Substitutions in an antibody Fv designed against ENV51_05230

The starting design is an antibody Fv modelled against a loop-rich face of ENV51_05230, a putative bacterial regulatory protein. All structures and binding outcomes here come from prediction, and none has been measured.

Target sequence: MSSNNQLINVGFGNIVFASRIVAIAIPNSAPMKRFKEDARESGKLIDVTHGRRTRSIIITDSGHIILSAVQPETISQRIGLEASSL

Starting design: VH: QVQLQQPGAELVQPGTSVRLSCKASGYTFTTYNMHWVKQRPGQGLEWIGEINPKNGDTNYNEKFKTKATLTVDKSSSTAYMQLSSLTSEDSAVYYCTRFFDDLDGKEYWGQGTLVTVSA VL: DIQMTQSPASLSASVGETVTITCRASGNIGNDDAWYQQKQGKSPQLLVYNANNLLDGVPSRFSGSESGTQYSLKINSLQPEDFGSYYCQHDGLFRTTFGSGTKLELK

Co-folded model of the target and the binder:
Amino acid sequence: MSSNNQLINVGFGNIVFASRIVAIAIPNSAPMKRFKEDARESGKLIDVTHGRRTRSIIITDSGHIILSAVQPETISQRIGLEASSL
Amino acid sequence: QVQLQQPGAELVQPGTSVRLSCKASGYTFTTYNMHWVKQRPGQGLEWIGEINPKNGDTNYNEKFKTKATLTVDKSSSTAYMQLSSLTSEDSAVYYCTRFFDDLDGKEYWGQGTLVTVSA
Amino acid sequence: DIQMTQSPASLSASVGETVTITCRASGNIGNDDAWYQQKQGKSPQLLVYNANNLLDGVPSRFSGSESGTQYSLKINSLQPEDFGSYYCQHDGLFRTTFGSGTKLELK
């Protein structure tokens, strides 16, 4: 988790606090499909893909699951780039 | 079972417009963008554009921005593409498709509509 | 905009041969390359996604790979049903690009 309150663009101008990210996962793993369905049922699914292909599942410390059309590597670079600038 | 249903053929006159339909069934229509792809006889695939069925937002290949207009009717789960000012260059098969999504592991293509523009 | 330069445009091969089709992206697309097969008169069908992941039901003689901005589709031990056209694809945030295609014909 970042040591500051960095804001990360996760596609189409949608923003998440880097410090609230627990994991960034590839969407086609069985545990991630379960997490998505659990989040949908509990009202914690945040779909910011804008109908595009889901490339990342972002798991937050509040239990929210964010579906993003941005590649996991790109989100990781955005976190790493901002962390390196500190 | 998921289907994207398209009419098989449309015969149209130059200078007119045509509206192609793509009726979706078997999945939640508003969750995934609908894409349209052109293929002239014996030629490759060209992406025309996409529409978000939830809110109607569109994104076009610049080549097709003045040729194609994408719309949806959520109540009938149907996507539409209007082609304007038809010429012989518009004679092609036009596919609607829901591209692959890693999360559901699926892709779907319509069978295509053959548009023939003839004098 | 990303361009996908596909080669060769056509390819003749015999059953049992191994063939490779390539695409070069004009910029960094990571693993965001896919491969489609299209048989005459049919809709395209996805074979490979994320550069090297085989879609369920696609025979294991198909494989995808990446090296830098070059992406390859390899078909080992070509079968009669493999003849047709092949397209690479990049599906970015704001646009999709197909390669120009490779027509694979029986020698």

Numbering is sequential along each chain. H: and L: mark the binder's heavy and light chains, and unprefixed residues belong to the target.

The Fv sits over the basic stretch from His50 to Arg55. H:Glu50 forms a salt bridge with Arg52, H:Asp102 with Arg53, and L:Asp32 with both Arg53 and Arg55. H:Asn33 and H:Asp101 hydrogen-bond to the same stretch. H:Leu103 rests against Pro27, Lys36 and Leu67, while L:Leu93 and L:Phe94 meet Phe12. This design is the first baseline, and each mutant is made from, and compared with, the best design so far.

1. H:Leu103Ile + L:Tyr49Asp likely gives a poorer binder than the baseline. H:Leu103, in CDR-H3, packs against Pro27, Lys36 and Leu67, and the framework residue L:Tyr49 hydrogen-bonds to Asn28. The mutant cannot be placed reliably on the target, so the effects of altered branching and added charge cannot be separated.

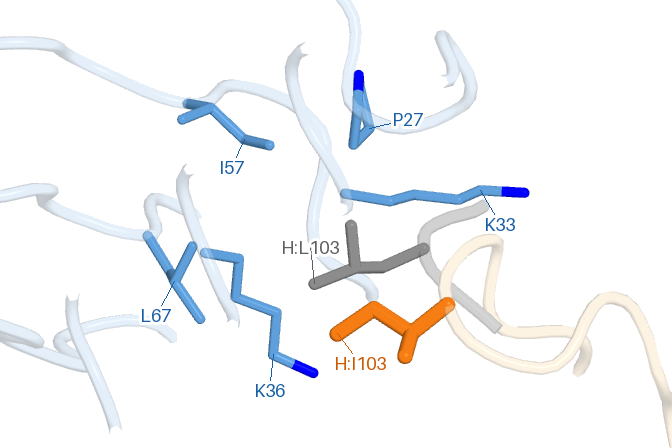
H:Leu103Ile, laid onto the baseline pose near Pro27, Lys36 and Leu67, with the old side chain gray, the new one orange and target residues blue. Each close-up shows one of several predicted models, with close polar atoms joined by dashes; the text goes by what most predictions agree on, which may be fewer bonds.

2. The binder with H:Thr31Lys is predicted to be comparable to the baseline. Both threonine and lysine only graze Gly51 from CDR-H1, which suggests a position too peripheral for the added charge to matter.

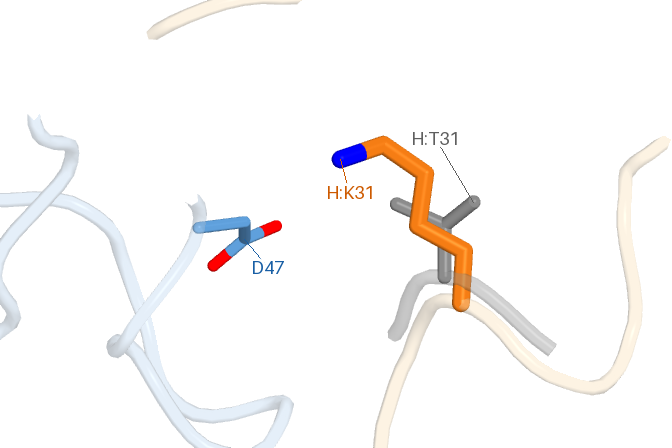
H:Thr31Lys, shown with Asp47.

3. Predicted binding holds with H:Tyr32Phe. This CDR-H1 ring has only marginal contact with Gly51 before and after, so its hydroxyl appears dispensable.

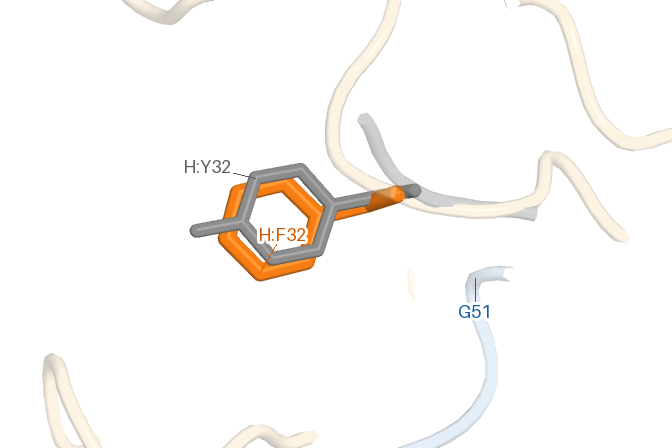
H:Tyr32Phe beside Gly51.

4. The L:Leu93Arg mutant is computed to bind about as well as the baseline. In CDR-L3, packing against Phe12 and Ala69 gives way to a backbone hydrogen bond with Arg52. L:Phe94 also leaves Phe12, while H:Leu103 gains Ile57. The gains and losses may offset each other, and the baseline is unchanged.

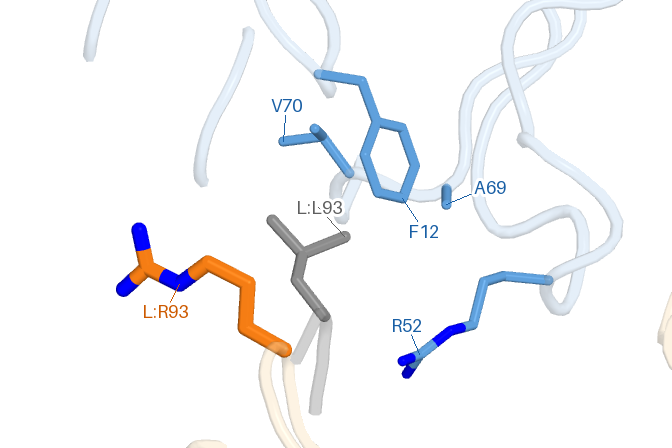
L:Leu93Arg with Phe12, Arg52 and Ala69.

5. In this model, H:Asn33Tyr + L:Phe94Tyr appears to leave the binder worse at binding. In the baseline, H:Asn33 of CDR-H1 lies against Gly51 and hydrogen-bonds to the backbone of His50 and Gly51, while L:Phe94 of CDR-L3 packs against Phe12. No dependable pose emerges. A large ring may crowd the loop at Gly51, but the added hydroxyl near Phe12 could also contribute.

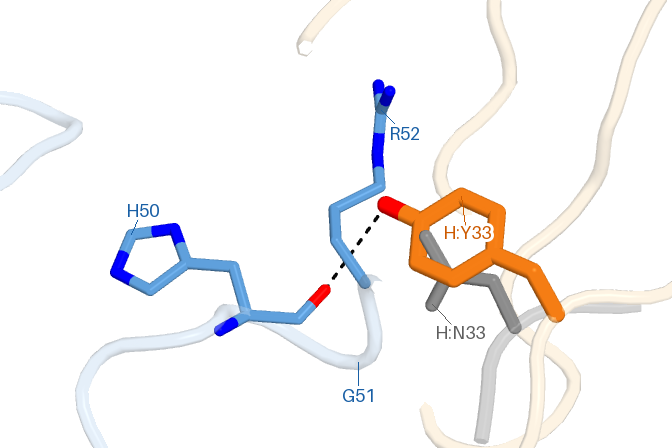
H:Asn33Tyr beside His50, Gly51 and Arg52.

6. Introduced together, H:Asp101Asn + L:Asp32Ser are a predicted setback. H:Asp101 in CDR-H3 hydrogen-bonds to the side chain and backbone of Thr54. L:Asp32 in CDR-L1 pairs with Arg53 and Arg55 and hydrogen-bonds to Gln71. The mutant's placement is uncertain. Removing two negative charges opposite a basic loop is a plausible cause, though neither loss is tested alone.

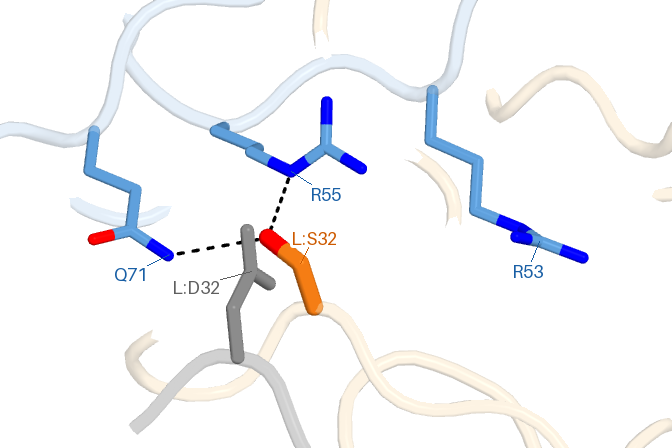
L:Asp32Ser with Arg53, Arg55 and Gln71.

7. H:Asp102Ile likely makes a poorer binder than the baseline. The CDR-H3 aspartate packs against Pro27 and forms a salt bridge with Arg53. Isoleucine removes the charge and adds branched bulk next to the backbone. Without a trustworthy pose, this mutant does not show which change matters.

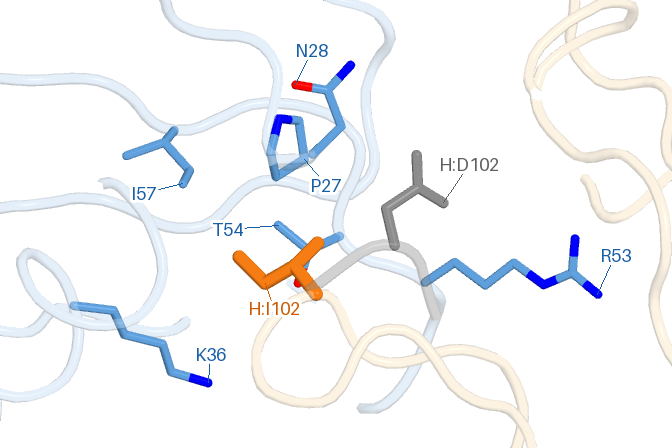
H:Asp102Ile near Pro27, Asn28 and Arg53.

8. The binder with H:Asn33Leu is predicted to be weaker than the baseline, and it too lacks a reliable pose. Leucine is close to asparagine in size but has no hydrogen-bonding side chain. The exposed backbone of His50 and Gly51 probably suits a compact polar neighbour better.

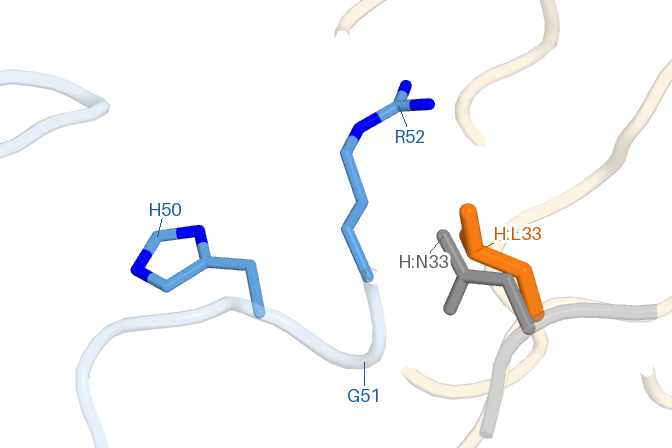
H:Asn33Leu beside His50, Gly51 and Arg52.

9. Predicted binding improves with H:Asn52Tyr + L:Asp91Glu. In CDR-H2, tyrosine packs against His50 and Gly51, which asparagine only brushed. In CDR-L3, glutamate keeps the backbone hydrogen bond to Arg55. H:Asn33 loses its bond to His50, and H:Glu50 and H:Phe100 lose packing against Arg52 and Arg53, respectively. Either the broader ring or the longer acid could account for the gain. Both are carried into the new baseline.

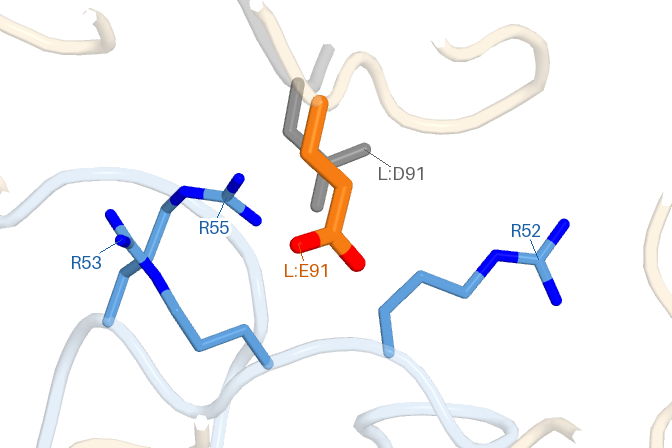
L:Asp91Glu with Arg52, Arg53 and Arg55.

10. The H:Tyr52Arg + L:Phe94Arg mutant is computed to bind much like the baseline. H:Arg52 still packs against His50 but not Gly51, and L:Arg94 gives up Phe12 without finding a stable partner. H:Asn33 regains its bond to His50 and H:Glu50 its packing against Arg52, which may compensate. Neither substitution is kept.

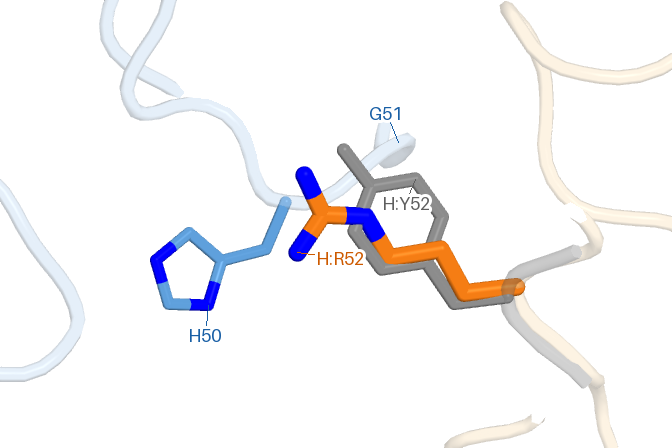
H:Tyr52Arg beside His50 and Gly51.

11. In this model, L:Tyr49Ser appears to leave the binder better at binding. By this stage the framework tyrosine only skims Asn28 and Arg53, and serine makes no consistent contact at all. The contacts do not explain the gain, although removing a bulky, little-used ring may give its neighbours room. The mutant becomes the baseline.

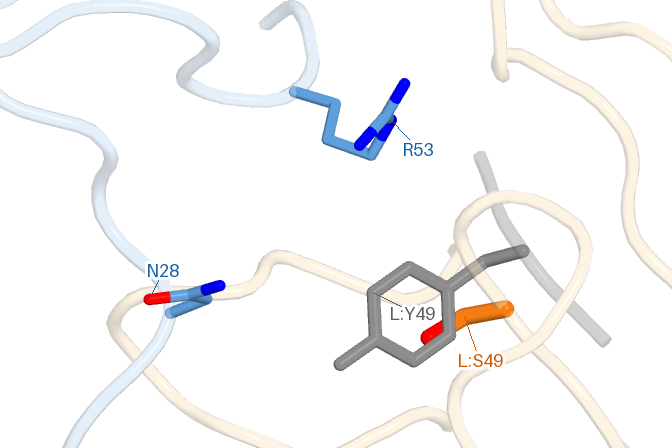
L:Tyr49Ser near Asn28 and Arg53.

12. H:Leu103Gly is a large setback for predicted binding. Leucine now packs against Pro27, Met32, Thr54, Ile57 and Leu67, whereas glycine merely grazes Lys33. H:Asp101 also loses its hydrogen bonds to Thr54 and H:Asp102 leaves Pro27, with L:Leu93 gaining Phe12. The leucine probably both fills a hydrophobic patch and holds the rest of CDR-H3 in place.

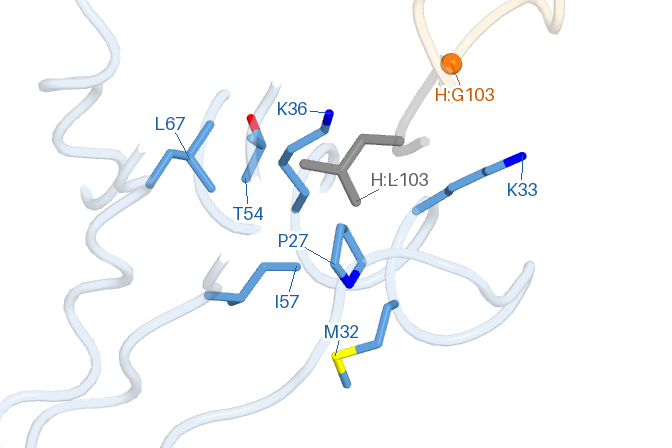
H:Leu103Gly with Pro27, Met32, Ile57 and Leu67.

13. The reversion L:Glu91Asp likely gives a poorer binder than the baseline. Both residues make the backbone hydrogen bond to Arg55, so the contacts do not account for the difference. The comparison does isolate a benefit from glutamate, whose extra methylene may bring its charge closer to the target's arginines.

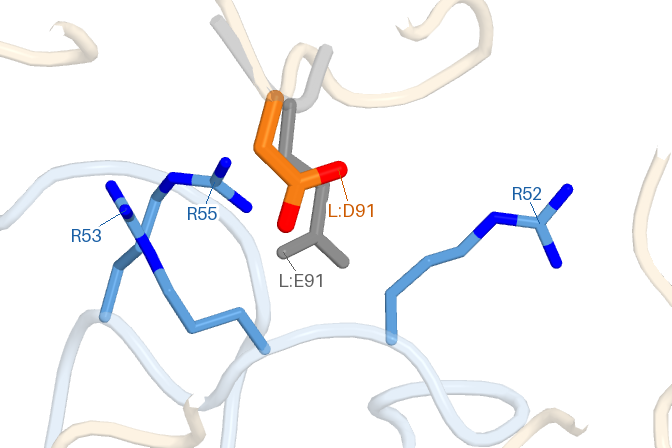
L:Glu91Asp with Arg52, Arg53 and Arg55.

14. The binder with H:Asp102Pro is predicted to be stronger than the baseline. Proline keeps the contact with Pro27 and packs against Arg53 in place of the salt bridge. L:Glu91 now forms a salt bridge with Arg53, while L:Asn50 loses its hydrogen bond to it. Position H:102 therefore need not be acidic in this background. Proline may do better than isoleucine did because it is compact and stiffens CDR-H3, or because L:Glu91 is now available to pair with Arg53. It is carried forward.

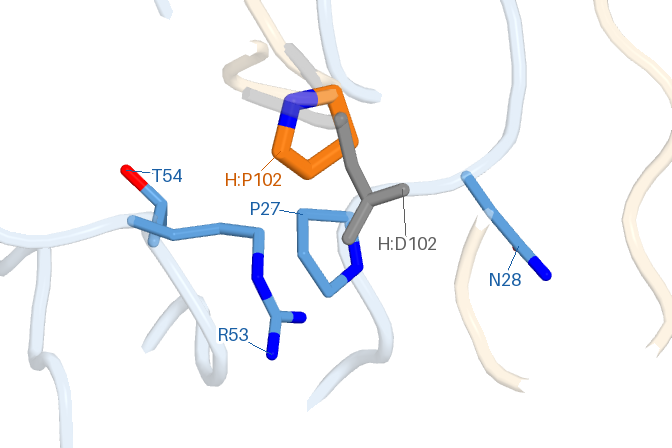
H:Asp102Pro with Pro27, Arg53 and Thr54.

15. Predicted binding worsens with H:Asn33Trp. Tryptophan hydrogen-bonds to the His50 backbone and packs against Gly51 and Arg52, but the backbone-to-backbone bond with Gly51 is lost. In the light chain, L:Ile29 gains a backbone bond to Gln71, L:Asp32 packs against Arg55, and L:Leu93 leaves Ala69. The large ring may shift the Fv, consistent with a preference for a small polar residue here.

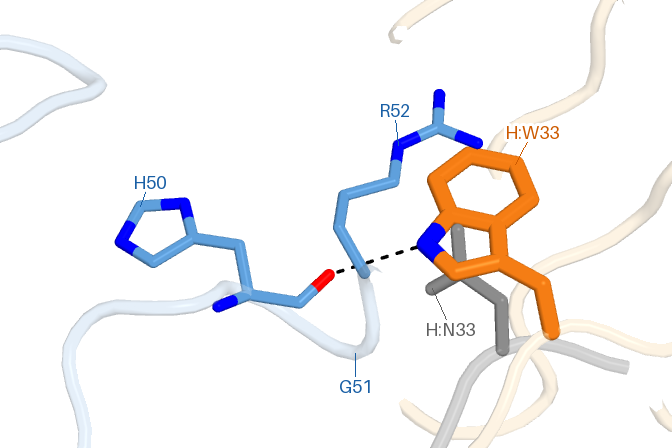
H:Asn33Trp beside His50, Gly51 and Arg52.

16. The H:Asp101Tyr mutant is computed to be a weaker binder than the baseline. The hydrogen bonds to Thr54 are exchanged for packing against Arg52 and Arg53. H:Leu103 loses Leu67, and H:Asp104 gains a salt bridge with Lys36 but comes close to the like charge of Glu37. Ring packing apparently cannot replace the short acid's hold on Thr54.

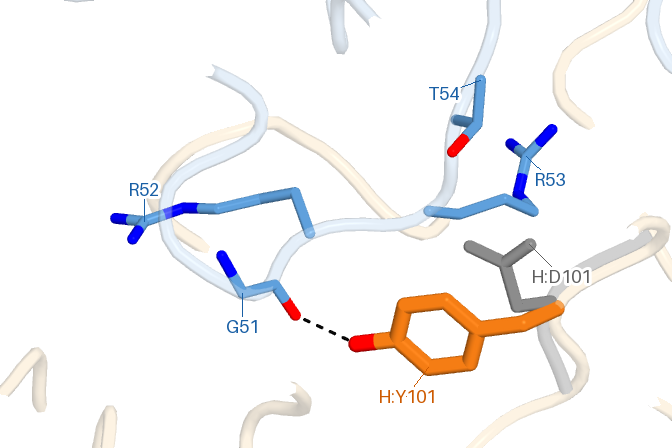
H:Asp101Tyr with Arg52, Arg53 and Thr54.

17. In this model, H:Phe100Asn + L:Gly92Ile appears to leave the binder far worse at binding. In CDR-H3, a faint contact with Arg53 becomes a backbone hydrogen bond, and in CDR-L3 a faint contact with Arg55 disappears. L:Phe94 gains packing against Arg52, but L:Asp32 loses its salt bridge with Arg53, and L:Leu93 loses both its backbone bond to Arg52 and its packing against Ala69. Either original residue may help shape the binding loops despite touching little of the target.

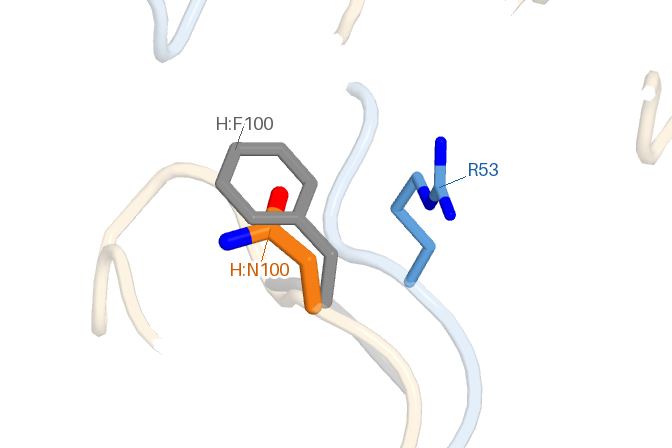
H:Phe100Asn beside Arg53.

The best design overall is mutant 14, which carries H:Asn52Tyr + H:Asp102Pro + L:Tyr49Ser + L:Asp91Glu. It is predicted to bind far better than the starting design, and its interface is modelled with confidence.

Final design: VH: QVQLQQPGAELVQPGTSVRLSCKASGYTFTTYNMHWVKQRPGQGLEWIGEIYPKNGDTNYNEKFKTKATLTVDKSSSTAYMQLSSLTSEDSAVYYCTRFFDPLDGKEYWGQGTLVTVSA VL: DIQMTQSPASLSASVGETVTITCRASGNIGNDDAWYQQKQGKSPQLLVSNANNLLDGVPSRFSGSESGTQYSLKINSLQPEDFGSYYCQHEGLFRTTFGSGTKLELK

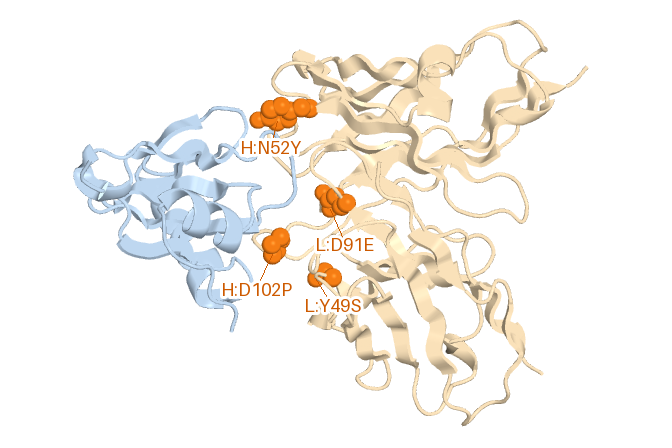
The final complex, with the target pale blue, the binder pale orange and side chains that differ from the start as orange spheres.

Against this target, the predictions favor acids around the basic loop and a hydrophobic anchor beside it. H:Glu50 pairs with Arg52, L:Asp32 with Arg53 and Arg55, and L:Glu91 with Arg53, with glutamate preferred to aspartate at L:91. H:Asp101 holds Thr54 through hydrogen bonds, and H:Leu103 fills the patch formed by Pro27, Met32, Ile57 and Leu67. Compact side chains are favored at H:102 (proline), H:33 (asparagine) and L:49 (serine). A larger residue at H:52 can cover His50, while H:31, H:32, L:93 and L:94 tolerate some change.

The predictions disfavor bulky or nonpolar replacements at H:33, tyrosine at H:101, isoleucine at H:102 and removal of the H:103 side chain. They also argue against neutralizing H:Asp101 and L:Asp32 together, or replacing H:Phe100 and L:Gly92 together, although the individual contributions within those pairs remain unresolved.